A protein surface rich in glutamate and aspartate poses a chemical problem: its carboxylates are well hydrated, and a binder must make up for the water it displaces. The site here, on elongation factor 1-beta from Methanococcus aeolicus, is such a surface, built mainly from a helix, a loop and a strand.

The target sequence: MGIVMVKLKVMPVSPEVNKDELSAKIKETVESMDIICRNIEVEPLAFGLYAVFPLIEMEEKEGGTEPVEEALANLDDVESVESVEVSLV

The starting nanobody: DVQLVESGGGLVQPGGSLRLSCAASGFTSSIKTMGWFRQAPGKEREFIGAIRWSSGNTFYAVSVKGRFTISRDNSKNTLYLQMNSLRPEDTAVYYCAARTGYARSNSELYEYWGQGTLVTVSS

Backbone model:
Amino acid sequence: MGIVMVKLKVMPVSPEVNKDELSAKIKETVESMDIICRNIEVEPLAFGLYAVFPLIEMEEKEGGTEPVEEALANLDDVESVESVEVSLV
Amino acid sequence: DVQLVESGGGLVQPGGSLRLSCAASGFTSSIKTMGWFRQAPGKEREFIGAIRWSSGNTFYAVSVKGRFTISRDNSKNTLYLQMNSLRPEDTAVYYCAARTGYARSNSELYEYWGQGTLVTVSS
């Protein structure tokens, strides 16, 4: 039993998605699953696109990050979700 | 090493229906998203819809919502596109695509592509 820190990368469906609103919805979704959302960073990309990087803290368990990734991927404004870093605490 | 093969294309009259199939083979257990795209002559490839493989959640382009339905058969690793109320502007080569991660409308995220099947809607 251990605690892991996971950095996710969330892409919006378009540059026109409001980054503050998307970040708030991501935080709400993560916290509704009893997962601690430590931090959310927004990184600008090319052509007005941006990526959102939530840093979450969760217990190490079977299935890993897949449930939270799927929940975020199902949000209306989200194009894609992936884990970009996983660390033990 | 995933292979996708579309079938079911053909000639159909306006207002008609057609069902496309996409059989997936190879290392398919890691596929999380599958989708349909189409390309008419002289146009860019257009997103039609996608499905999250495990949950069955679907997403559609506005141009086809209400007329096209995506479904899947997990036991056969097969994706379907039911096309109803077809119009001449639906004429295109239809492509099946897949990704080991999550994607929606961005074709650049899809890692595997089928060869395409031609659908012609004409009287």

Every structure and every verdict on binding below comes from computation, not experiment. Residues are numbered sequentially along each chain, not by an antibody scheme. Each mutant is compared with the parent, the best design so far, and its swaps carry forward only if it becomes the new parent.

The first mutant has tyrosine in place of Arg104 and lysine in place of Asn106, both in the binder's CDR3 loop. The starting design has no reliable pose, so their contacts are unknown. The mutant ranks lower, and offers no dependable structure to explain why.

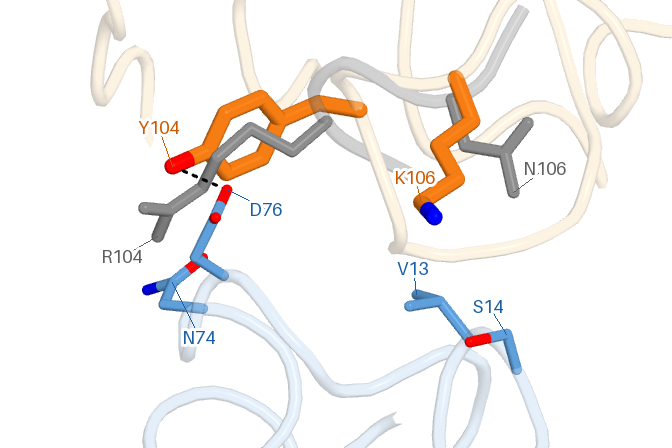
Tyr104 and Lys106 are shown with target Val13, Ser14, Asn74 and Asp76, with old side chains gray, new ones orange and target residues blue. These views use one predicted model apiece and draw its polar contacts as dashes; the discussion ignores those that don't recur across predictions.

Aspartate in place of Arg104 reverses that position's charge. This mutant ranks worse. Its pose is also uncertain, though an acidic target may well repel another carboxylate.

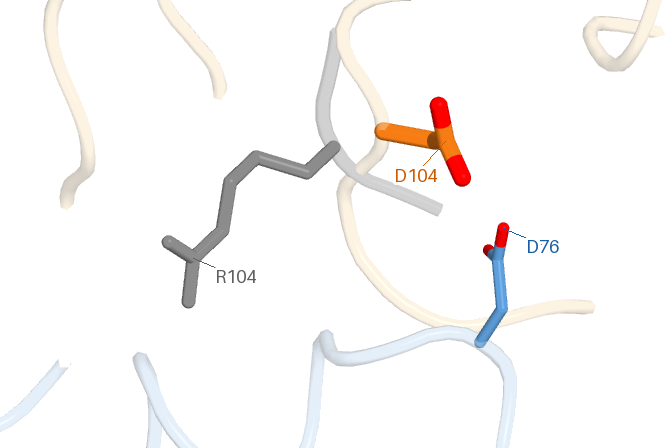
Aspartate replaces Arg104, shown with target Asp76.

Lysines in place of Ala103 and Ser105 add positive charge to CDR3. The pair is predicted to bind more weakly. No clear pose emerges, and opposite charge alone seems insufficient.

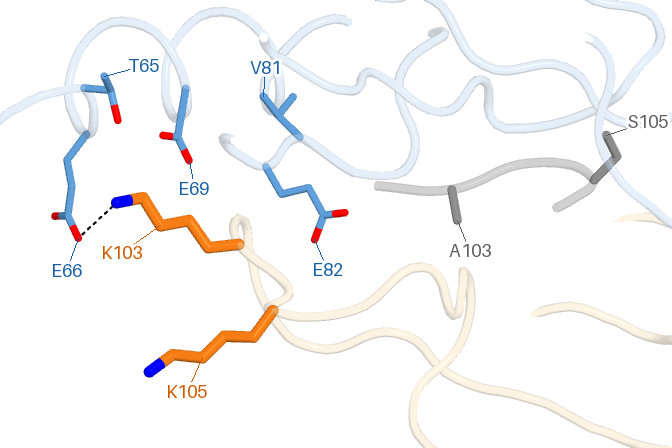
Lysines replace Ala103 and Ser105, shown with target Glu66, Glu69 and Glu82.

Asparagine in place of Ser105 lengthens a small polar side chain. It ranks lower, with no trustworthy contacts to interpret.

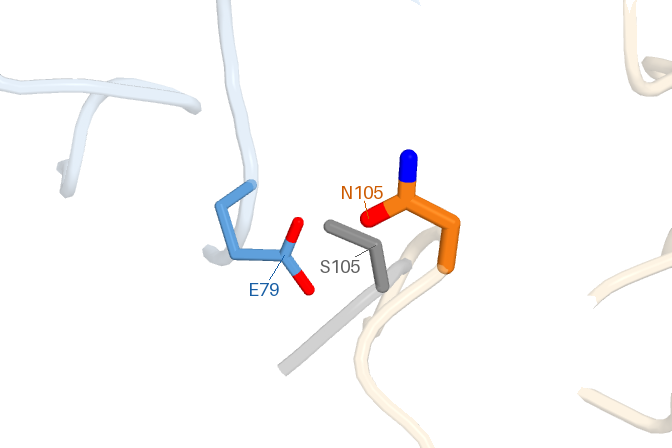
Asparagine replaces Ser105, shown with target Glu79.

In CDR2, leucine in place of Arg52 exchanges a long cation for a compact hydrocarbon. The mutant ranks better and becomes the parent. A credible pose now appears, with Leu52 grazing Glu70, Ala73 and Asn74 on the target helix. A nonpolar group may suit the neighborhood of the Ala73 methyl better than a bulky charge does.

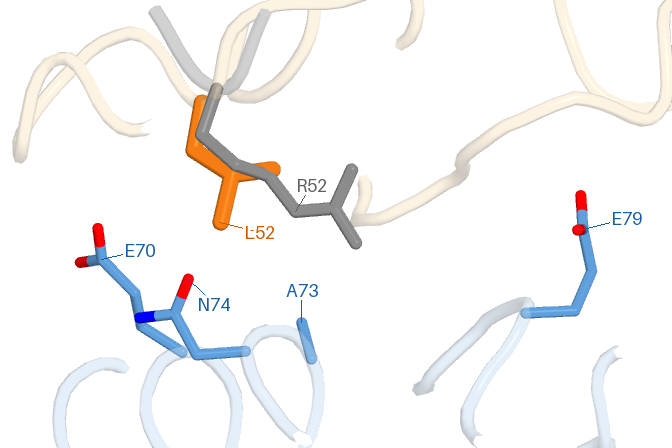
Leucine replaces Arg52, shown with target Glu70, Ala73, Asn74 and Glu79.

Next come aspartate in place of Arg104 and lysine in place of Ser105. In the parent, Arg104 hydrogen-bonds to the target backbone at Ala73, Leu75, Asp76 and Val78, and lies against Glu79, pairing with it backbone to backbone. Ser105 also hydrogen-bonds to Glu79. The mutant ranks far worse and loses its defined pose. Aspartate cannot donate hydrogen bonds to the carbonyls at the helix end, a likely cause, although the lysine may contribute.

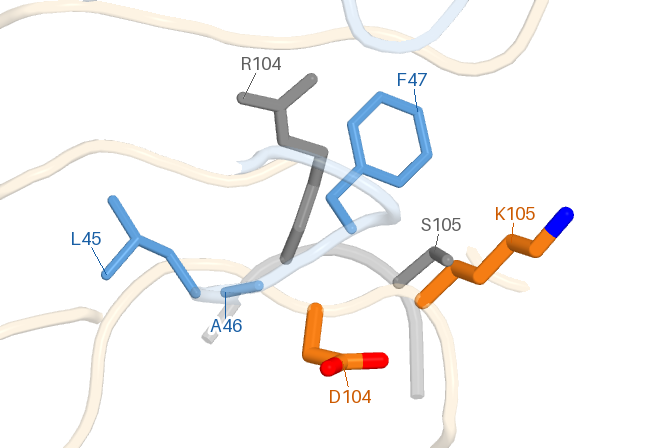
Asp104 and Lys105 replace arginine and serine, shown with target Leu45, Ala46 and Phe47.

Asparagine in place of Leu52 puts an amide of similar size where leucine brushes the helix. Predicted binding is weaker, even though Asn52 hydrogen-bonds to target Asn74. The new bond may not repay the cost of stripping water from the amide.

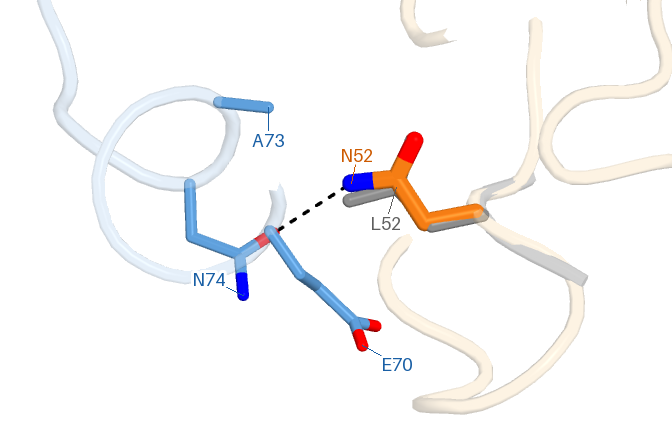
Asparagine replaces Leu52, shown with target Glu70, Ala73 and Asn74.

Another mutant has glutamine in place of Phe59, a CDR2 residue that skims target Ala73 and Asn74, and lysine in place of Arg99, a CDR3 residue salt-bridged to target Glu82. It ranks lower. Neither new residue holds a steady contact. The binder's Lys32 stops packing against Glu66, and Arg104 trades its backbone partners Leu75 and Asp76 for Asn74. These losses may explain the decline, but neither swap can be singled out.

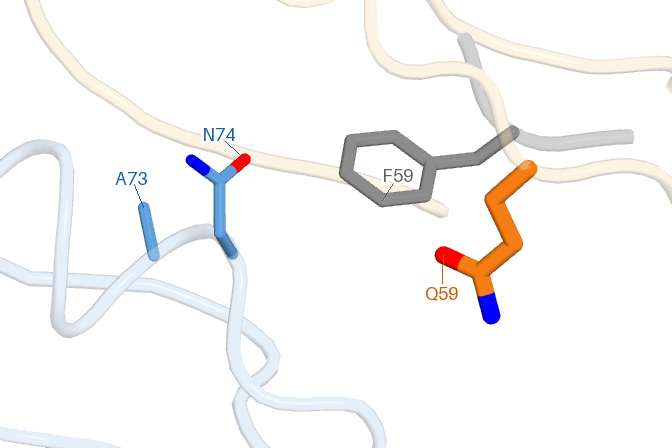
Glutamine replaces Phe59, shown with target Ala73 and Asn74.

Arginine in place of Tyr102 changes a CDR3 ring that rests on Glu69, Glu70 and Ala73 of the target helix. The mutant is predicted to bind far more weakly, and its placement becomes uncertain. Despite the nearby acids, this spot seems to favor a ring lying across alanine and the glutamates' carbon stems.

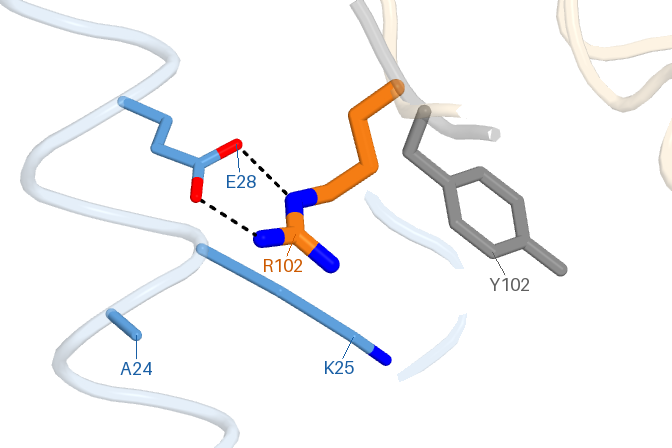
Arginine replaces Tyr102, shown with target Ala24, Lys25 and Glu28.

Tyrosine in place of Ser105 enlarges a residue that bonds to target Glu79 through both hydroxyl and backbone. This mutant ranks worse. Tyr105 keeps the backbone bond and reaches target Val13, while the binder's Leu109 settles against Glu79. However, the serine hydroxyl's bond and the salt bridge from Lys32 to target Glu66 disappear, perhaps outweighing the added packing.

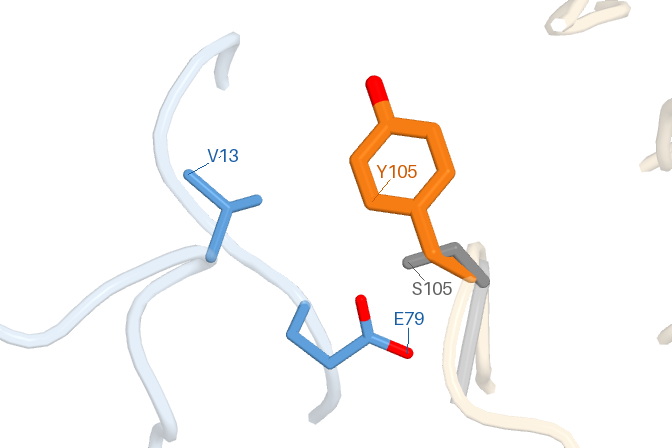
Tyrosine replaces Ser105, shown with target Val13 and Glu79.

Tyrosine in place of Ser105 is then combined with threonine in place of Phe59, the ring at the fringe of target Ala73 and Asn74. The combination ranks higher, and both swaps pass into the parent. Tyr105 again meets Val13 and Leu109 meets Glu79, but now the Lys32 salt bridge survives. Comparison with the preceding mutant shows that Thr59 helps in this background, although it has no lasting target contact. Removing the phenyl ring may let the binder sit more comfortably.

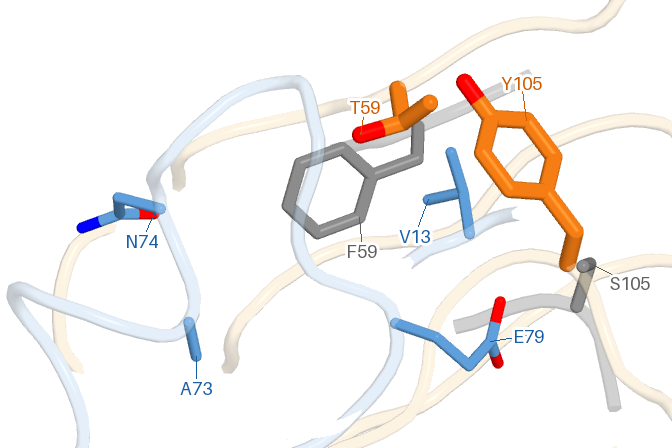
Tyr105 and Thr59 replace serine and phenylalanine, shown with target Val13, Ala73, Asn74 and Glu79.

Serines in place of Tyr102 and Tyr105 shrink the side chains covering the target helix and Val13, respectively. The result ranks far lower and has no reliable pose. Earlier parents hold a pose with Ser105, so suspicion falls on position 102, though this pair does not isolate it.

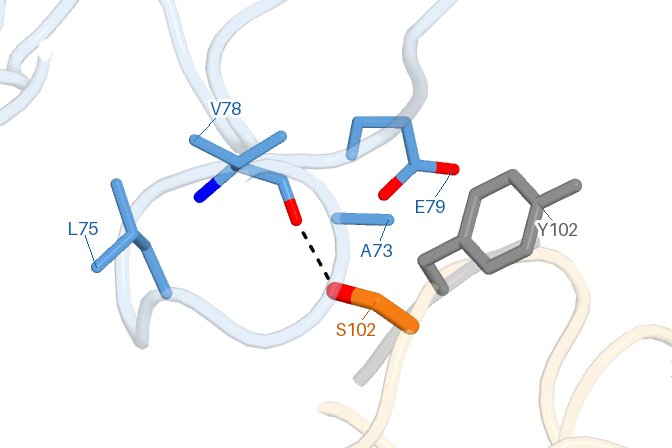
Serine replaces Tyr102, shown with target Ala73, Leu75, Val78 and Glu79.

Lysine in place of Asn57 alters a CDR2 residue that touches and hydrogen-bonds to target Asn74. This mutant is predicted to bind more tightly and becomes the parent. Lys57 still lies against Asn74 and adds a salt bridge to Asp76. Nearby, the binder's Ser55 switches its side-chain bond from Glu70 to Asn74, and Ser54 takes up Glu70. The charge probably helps because it reaches a specific partner while the serines keep the helix satisfied.

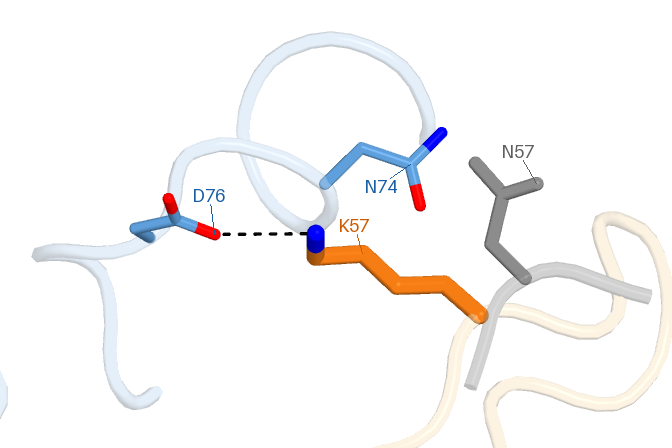
Lysine replaces Asn57, shown with target Asn74 and Asp76.

Asparagine in place of Leu52 is now paired with leucine in place of Asn106. In this parent, Leu52 sits against target Ala73 and Asn74, while Asn106 contacts Glu79 and bonds to it through the binder's backbone. The pair ranks far worse, with no dependable pose. Asn52 has already ranked lower alone, but the share due to Leu106 is unknown.

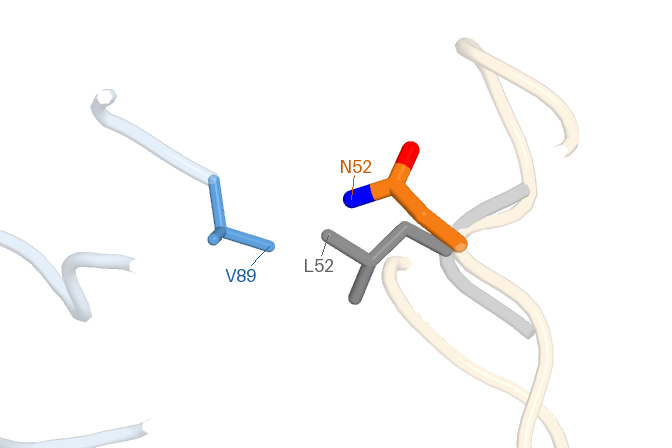
Asparagine replaces Leu52, shown with target Val89.

Tryptophan in place of Lys57 puts a large ring where lysine meets target Asn74 and Asp76. Modelled binding is much weaker. Trp57 still touches Asn74, but the salt bridge is gone, Leu52 loses its packing and Ser54 releases Glu70, which Ser55 regains. Beyond removing the charge, the indole probably disturbs how CDR2 meets the helix.

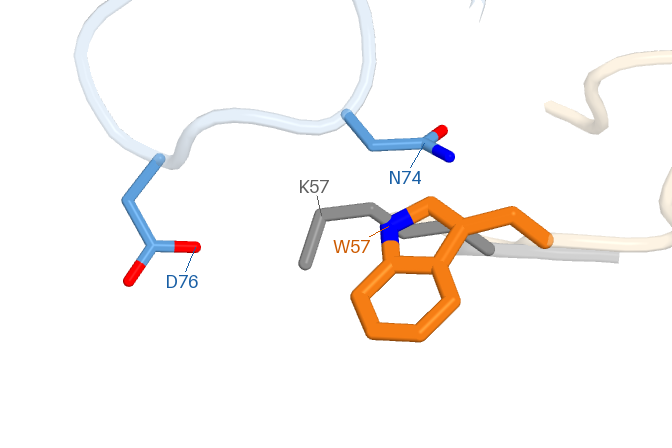
Tryptophan replaces Lys57, shown with target Asn74 and Asp76.

Asparagine in place of Lys57 and proline in place of Tyr102 change both the partner of target Asp76 and the ring on the helix. The mutant ranks far lower and cannot be placed with confidence. Asn57 supports a pose in earlier parents, so proline, which lacks the aromatic face and constrains the backbone, is the likelier main cause.

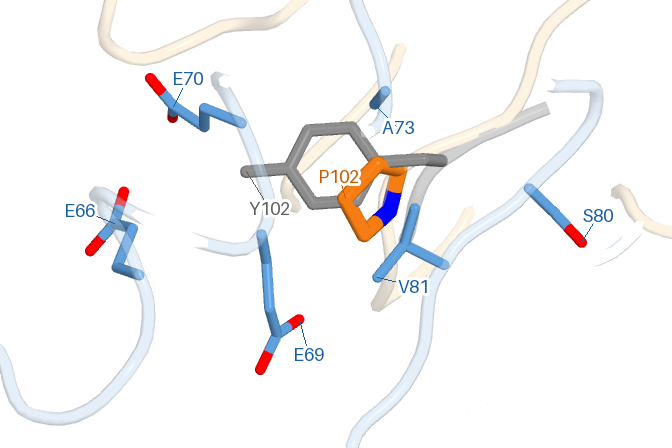
Proline replaces Tyr102, shown with target Glu66, Glu69, Glu70 and Ala73.

Aspartate in place of Tyr102 sets a short acid where the ring covers target Glu69, Glu70 and Ala73. It ranks far worse, again without a defined pose. Lost packing fits every replacement tried here, and charge repulsion probably adds to the cost.

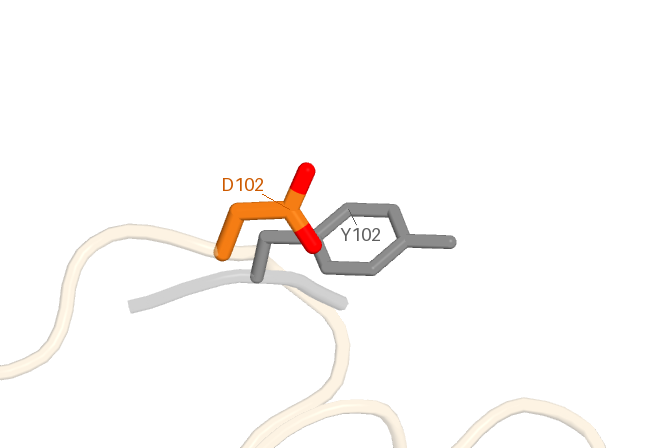
Aspartate replaces Tyr102, with no target residue near enough to draw.

Lysine in place of Leu109 introduces a cation where this CDR3 leucine leans on target Glu79. The mutant is predicted to bind far more weakly. Its pose is too uncertain to supply a reason, but nonpolar packing may matter more here than a possible ion pair.

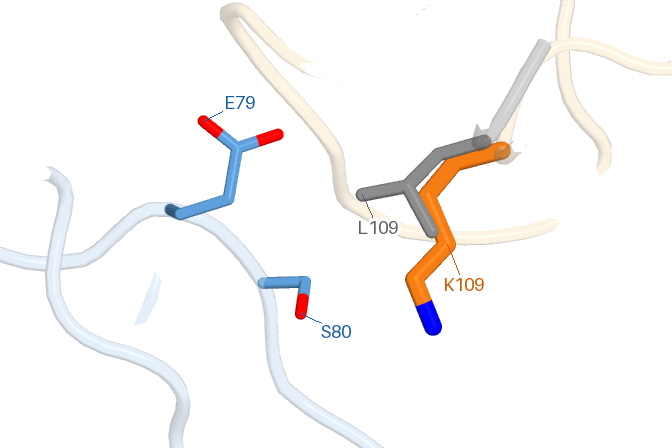
Lysine replaces Leu109, shown with target Glu79 and Ser80.

The best design therefore carries Leu52, Lys57, Thr59 and Tyr105. It ranks far better than the starting nanobody, and its interface is predicted with moderate confidence.

Its sequence: DVQLVESGGGLVQPGGSLRLSCAASGFTSSIKTMGWFRQAPGKEREFIGAILWSSGKTTYAVSVKGRFTISRDNSKNTLYLQMNSLRPEDTAVYYCAARTGYARYNSELYEYWGQGTLVTVSS

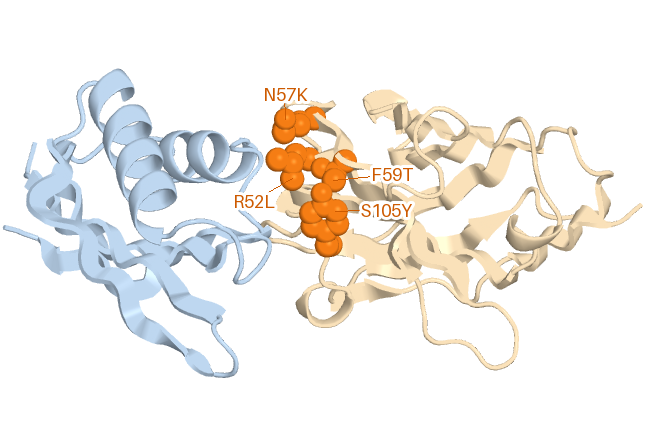
The final complex shows the target in pale blue and the binder in pale orange, with the swapped side chains as orange spheres.

The predictions favor a binder that grips this acidic site through packing and backbone hydrogen bonds, with positive charge at selected positions. In CDR3, that means an aromatic ring at 102 on the target helix, arginine at 104 for the carbonyls around the helix end, and Asn106 and a nonpolar Leu109 against target Glu79. Tyr105 extends the interface to Val13, but is favored only alongside the smaller Thr59.

In CDR2, they favor a compact hydrophobic residue at 52 against Ala73 and Asn74, serines at 54 and 55 bonding to the helix, and lysine at 57 reaching Asp76. Lys32 in CDR1 pairs with target Glu66. They disfavor acids at 102 and 104, polar residues at 52, a bulky ring at 57, and cations in place of the packing residues at 102 and 109, however close the target's carboxylates lie.